Mutating a minibinder against the thiol-disulfide oxidoreductase YkuV

The target was YkuV from Oceanobacillus, with this sequence: MQIYDILPDLSKIKALPGSNRSLLLSSGRPVLVIFWSVSCSSCSNFLKQLAEVPEIKSKRVVPILIHIYLDREQVSLSEIKNKLNQLHFDAVSLDDIDDRLAAVFQFRYVPALYLFDKQERLRFKQSGKSSTNLIEQRLKRLLNEK

The starting binder was a 70-residue miniprotein: NEDGEPVIHLDLPFFVDEFPAIERATVQRVLEEFVREEPGARQTQPDAFELYGRQYERLMARLRAVEAAQ

A model of the two together, with the target as the first chain:
């Protein structure tokens, strides 16, 4: 996945139970795609911090969580749902069980974050966690673009 | 990187927008010089750069210094 690539079609990726796909359909807003795993020890705290970012919480940016499976792990949907409930992250959650999105995005490690502008072009990507201040600064810039 | 430092990829407009008092060509030249100097930093596309977290902070500090000198 390169800077300026178009957001892939997510409609064929299975939504996790209890997820509301209606949050996916908003042309004209930046999109924030986040790859995570229940087996990723640093993902939970990072996602909890991201959930409190005002631009994400207010839905001015469309957040999408994508669960991936690390190295032949067997993780039940119940475990994923329990972790999602603990995050309090109001976002669409998708299950990349077939590695279709992992193959396209080719992140090095999780958490991995991809920020698309209002025209669905990739403008920022990150592997690993960082300060939510940087992420919020990038969100604000994209919200102010025409 | 494998040491837990985030790997950050972003485009030239993000840097240009952060420093509106600096000309685009100057921002681009500073970024290109920075990645030549810094081990592991890369220009991945004409307008796109890959940095580690500490390198990003040093680049931002360099750009702030350029802005202050104008």

Every structure and every change in binding described here was computed, and none was measured.

Round 1 tested V7I in the binder's first strand. The starting design could not be placed reliably on the target, so Val7 had no known partners. Predicted affinity rose sharply, and the mutant became the running best. Ile7 lay against the target's Arg108 and Tyr109 and formed a backbone hydrogen bond with its Ser127. Isoleucine suits a strand as valine does, and its extra carbon probably filled that surface better.

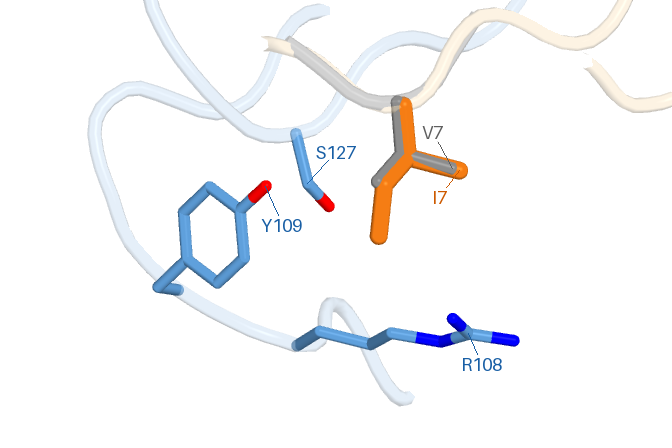
V7I beside target Arg108, Tyr109 and Ser127, with the old side chain gray, the new one orange and target residues blue. In every panel, a dashed line is a polar contact in that particular model; the text follows the consensus of the predictions, so the two can differ.

Round 2 combined E18F, D47S and E57K. The binder's helical Glu18 and Glu57 had only grazed target Gln137 and Leu134, respectively, while its loop residue Asp47 packed against and hydrogen-bonded to target Tyr4. The variant scored far below the running best and had no dependable placement. Removing three acids may have hurt against this basic surface, but their effects could not be separated.

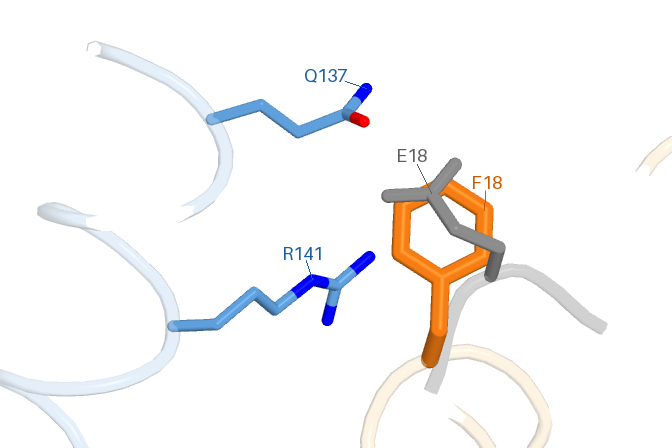
E18F with target Gln137 and Arg141.

Round 3 brought E18D, Y56T and E57G. Like the two glutamates, Tyr56 in the binder's third helix had made only light contact, in its case with target Arg138. The predicted effect was strongly negative, and no clear binding mode remained. Such faint contacts hardly explained this, though threonine and glycine could have destabilized the helix.

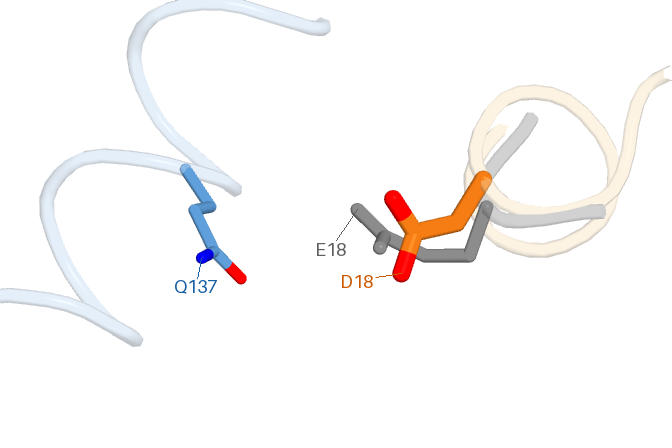
E18D overlaid on the earlier pose, with target Gln137.

Round 4 made R42S in the binder's second strand, where Arg42 had no consistent target partner. Predicted affinity fell steeply, and the binder's position became uncertain. The interface contacts offered no explanation, although the arginine may have supported the binder's own fold.

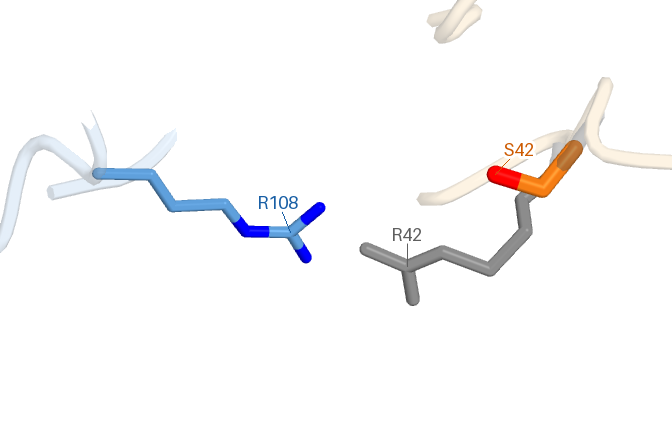
R42S with target Arg108.

Round 5 tried F14Q. From the binder's first helix, Phe14 had nestled among target Arg123, Phe124, Arg138, Arg141 and Leu142. The mutant was predicted to bind far more weakly and could not be placed with confidence. Phe124, Leu142 and the arginines' hydrocarbon stems offer a largely nonpolar seat, which a flexible, polar glutamine probably filled poorly.

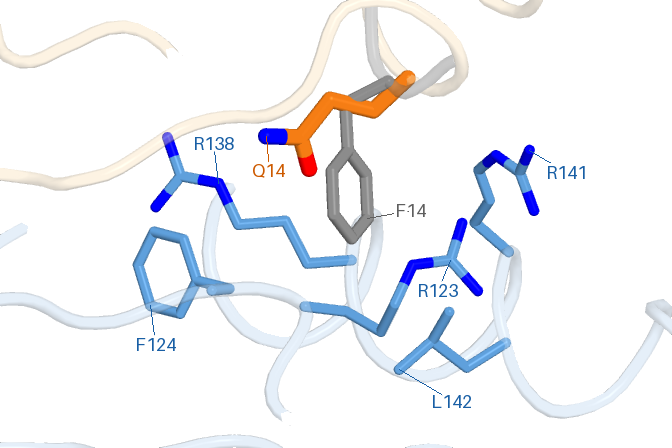
F14Q overlaid on the earlier pose, with target Arg123, Phe124, Arg138, Arg141 and Leu142.

Round 6 grouped P6Y, E18Q and D47G. The binder's loop residue Pro6 had rested on target Gln126, Gly128 and Lys129, while Glu18 brushed target Gln137 and Asp47 engaged target Tyr4. This set scored far below the running best, with no trustworthy pose. A bulky tyrosine and the loss of the Asp47 hydrogen bond were both plausible causes, but neither was isolated.

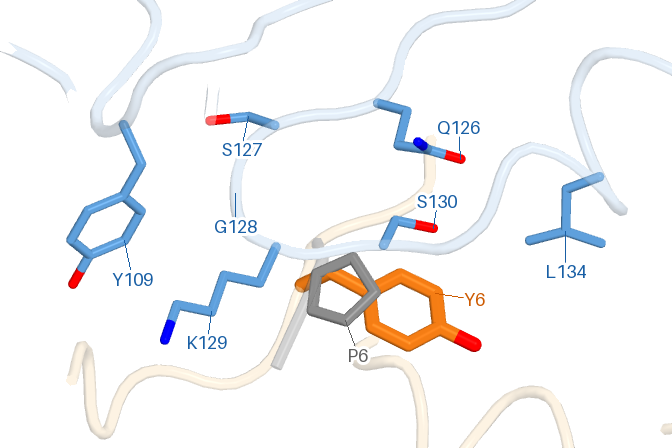
P6Y with target Tyr109, Gln126 through Ser130, and Leu134.

Round 7 tested P6Q, E50Y and E57D. Besides Pro6's packing and Glu57's light touch, this involved a salt bridge from Glu50, in the binder's third strand, to target Arg108. The predicted effect was negative. Gln6 lay against target Ser130, and Tyr50 and Asp57 found no steady partners. The binder's Glu5 and Ile7 lost contacts with target Tyr109, and its Ile8 left target Gln126, suggesting that the first strand sat less snugly.

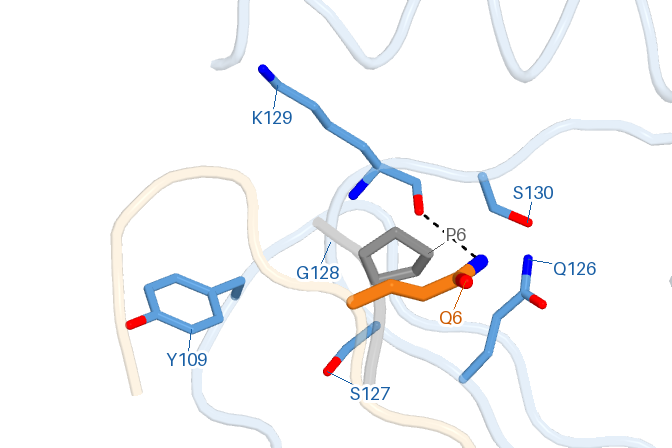
P6Q with target Tyr109 and Gln126 through Ser130.

Round 8 paired E5G with H9E. The binder's loop residue Glu5 had a backbone hydrogen bond to target Tyr109. His9, in the first strand, packed against target Ile3 and Lys125 and paired with the latter's backbone. The variant was predicted to bind much more tightly and became the running best. Gly5 only brushed Tyr109, whereas Glu9 kept the histidine's contacts and added a salt bridge to Lys125. That charge pair was a likely contributor, though glycine's flexibility may also have helped.

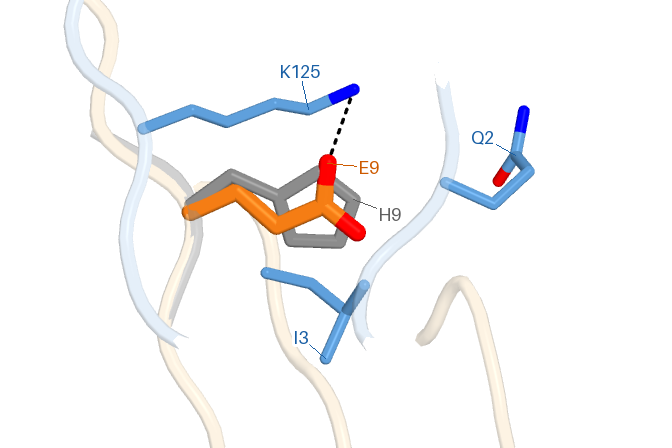
H9E with target Gln2, Ile3 and Lys125.

Round 9 introduced E9K, replacing the binder glutamate that bridged to target Lys125. Predicted affinity dropped a long way, and no reliable pose was found. Lysine facing lysine presumably turned attraction into repulsion, right where the two backbones paired.

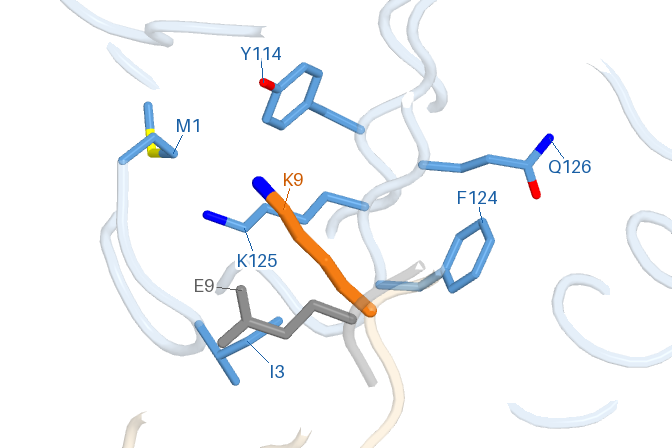
E9K overlaid on the earlier pose, with target Ile3, Phe124, Lys125 and Gln126.

Round 10 combined F14D and E50W, changing the binder's ring beside target Phe124 and Leu142 and its acid paired with target Arg108. The result scored far below the running best and lacked a clear placement. Either mutation could have contributed, but F14Q had already suggested that position 14 needs nonpolar bulk, which aspartate lacks even if arginines lie nearby.

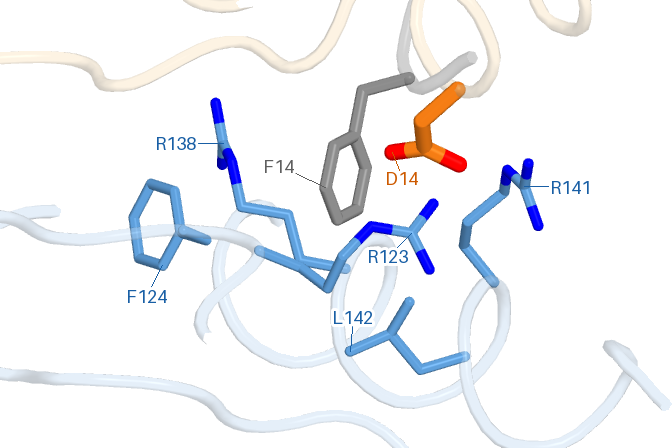
F14D overlaid on the earlier pose, with target Arg123, Phe124, Arg138, Arg141 and Leu142.

Round 11 made E9D and A48V. The binder's Glu9 had held the salt bridge to target Lys125, and Ala48, in its third strand, had touched target Ile3. Predicted affinity fell. Asp9 kept the packing and backbone bond but not the salt bridge, probably because it was too short. Val48 reached both Ile3 and Tyr4 of the target, while binder Phe14 lost contact with target Arg123, Phe124 and Leu142. The larger valine may have nudged the binder aside, though the two effects were entangled.

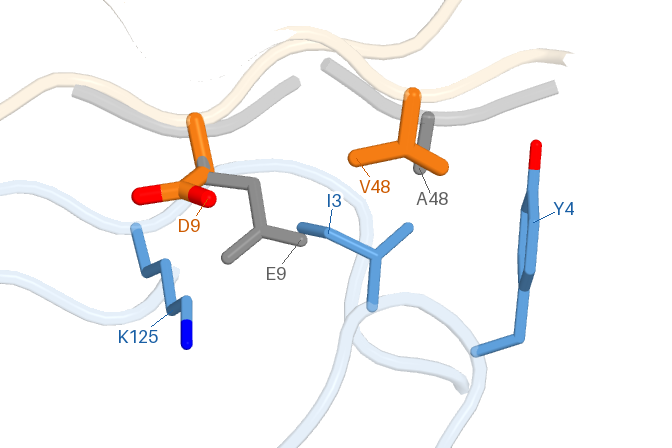
E9D and A48V with target Ile3, Tyr4 and Lys125.

Round 12 tested D11S in the binder's first strand. Asp11 had packed against and hydrogen-bonded to target Tyr4 and formed a salt bridge with target Arg123. The mutant was predicted to bind more weakly. The pose shifted, leaving Ser11 just grazing target Ile3. The binder's Pro13 and Asp17 now met target Tyr4, while its Pro6, Ile7 and Glu9 each lost a packing contact. The carboxylate had apparently helped hold the strand in place.

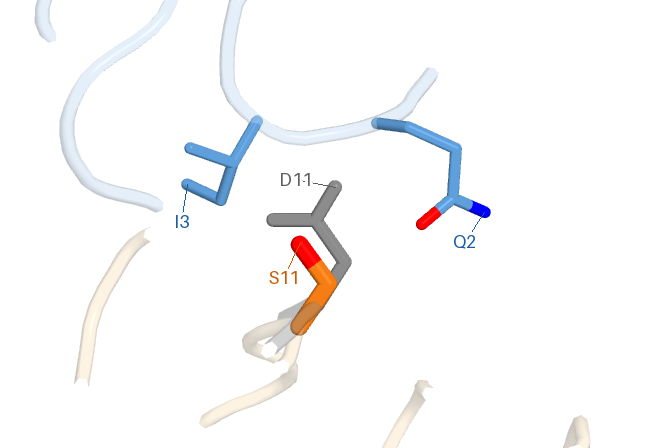
D11S with target Gln2 and Ile3, the old binder overlaid on the new pose.

Round 13 tried A48E, where the binder's alanine had lain against target Ile3. The predicted effect was heavily negative, and the pose could no longer be defined. A longer, charged side chain was probably a poor match for that close, nonpolar contact.

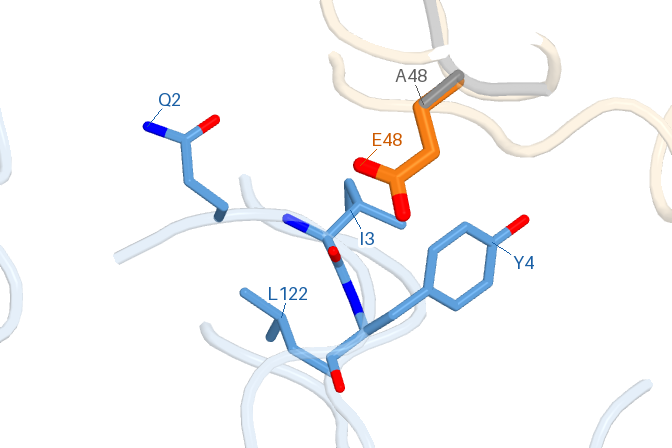
A48E overlaid on the earlier pose, with target Gln2, Ile3, Tyr4 and Leu122.

Round 14 made A48G, removing the same methyl group from beside target Ile3. The mutant scored far below the running best. Gly48 made no lasting contact, and binder Phe14 left target Phe124. The binder's Asp17 lost a salt bridge to target Arg141 and approached the like-charged target Glu145. A new hydrogen bond from binder Glu18 to target Gln137 did not compensate. Alanine seemed to offer both a snug fit and more strand rigidity than glycine.

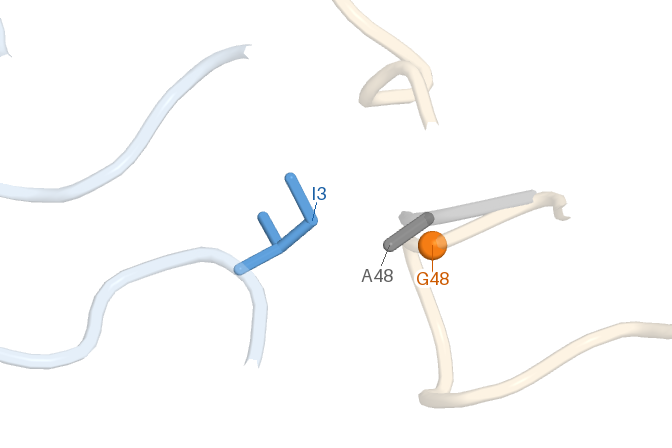
A48G with target Ile3.

Round 15 grouped D3F, P6T and E50R. In the binder, the loop residue Asp3 had no steady partner, Pro6 rested on target Gln126, Gly128 and Lys129, and Glu50 bridged to target Arg108. Predicted affinity rose greatly, making this the running best. Phe3 packed against target Ser130 and Leu134. Thr6 kept the Gln126 and Gly128 contacts and hydrogen-bonded to the Lys129 backbone, while binder Glu2 gained a salt bridge to that lysine. Arg50 had no regular partner, so the Arg108 bridge was dispensable here. Better anchoring of the binder's N-terminal loop was a likely reason, but no mutation could be credited alone.

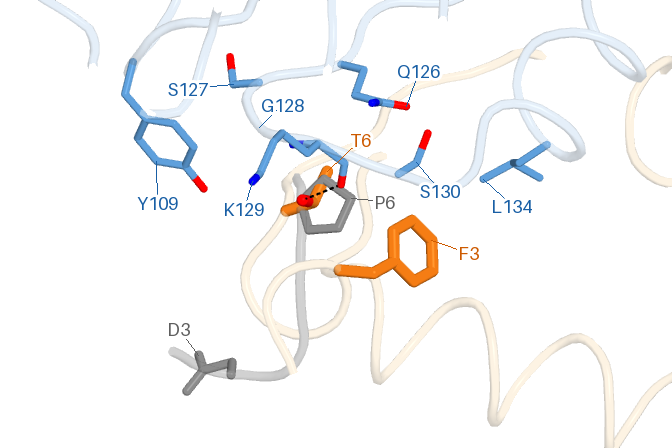
P6T and D3F with target Tyr109, Gln126 through Ser130, and Leu134.

Round 16 tested E18D by itself, shortening the binder glutamate that skimmed target Gln137. Predicted affinity was essentially unchanged, and the running best was retained. Asp18 just touched target Arg138, as might be expected of a peripheral position. This hinted that the mutations at 56 and 57 had mattered more in round 3.

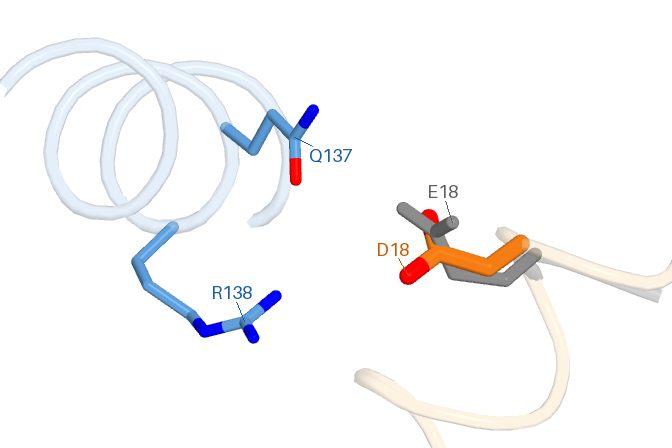
E18D with target Gln137 and Arg138.

Round 17 made L10S in the binder's first strand, where Leu10 had packed against target Phe124 and Arg138. The mutant was predicted to bind much more weakly, with no credible pose. Leu10 shared both partners with binder Phe14, so a small polar serine probably left a gap in their hydrophobic cluster.

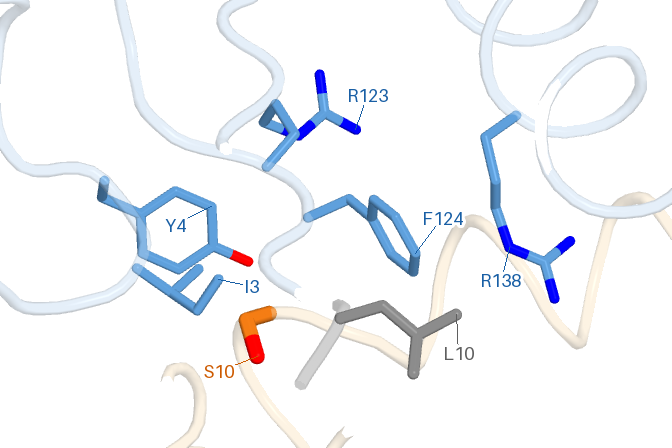
L10S overlaid on the earlier pose, with target Arg123, Phe124 and Arg138.

Round 18 tried D17F in the binder's first helix. Asp17 had lain against target Arg141 and formed a salt bridge with it. Predicted affinity fell sharply. Phe17 packed against target Arg141 and Asn144, but the bridge was gone. Farther away, binder Glu2, Phe3 and Ile8 lost contacts with target Lys129, Ser130 and Gln126, respectively. Charge pairing apparently served this position better than added bulk.

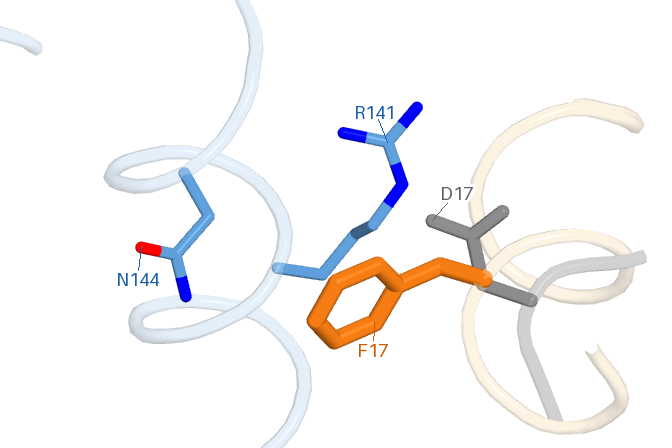
D17F with target Arg141 and Asn144.

The best design overall came from round 15 and carried D3F, E5G, P6T, V7I, H9E and E50R. It scored far above the start and had a confidently predicted interface: NEFGGTIIELDLPFFVDEFPAIERATVQRVLEEFVREEPGARQTQPDAFRLYGRQYERLMARLRAVEAAQ

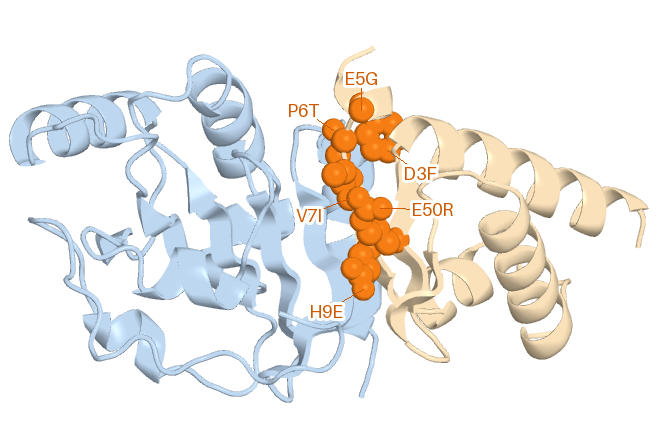
The final complex, with the target pale blue, the binder pale orange and side chains that differ from the start as orange spheres.

For this target, the predictions favor a binder strand whose positions 7, 9 and 11 pair with the backbones of target Ser127, Lys125 and Arg123. Its nonpolar support comes from Ile7 against target Arg108 and Tyr109, and from Ile8, Leu10 and the helical Phe14 around target Phe124. Acids are favored opposite the target's basic residues: Glu9, with enough reach for Lys125, Asp11 for Arg123 and Asp17 for Arg141.

Alanine at binder position 48 appears to suit target Ile3. Gly5, Phe3 and Thr6 came in with successful combinations and are worth keeping, as is binder Tyr56, which ended up packing against target Leu134 and hydrogen-bonding to target Arg138. The predictions disfavor polar residues at binder positions 10 and 14, lysine at 9, removing the acids at 11 and 17, and glycine or glutamate at 48. They also discourage treating a residue as free to change just because, like the binder's Arg42, it has no steady contact with the target.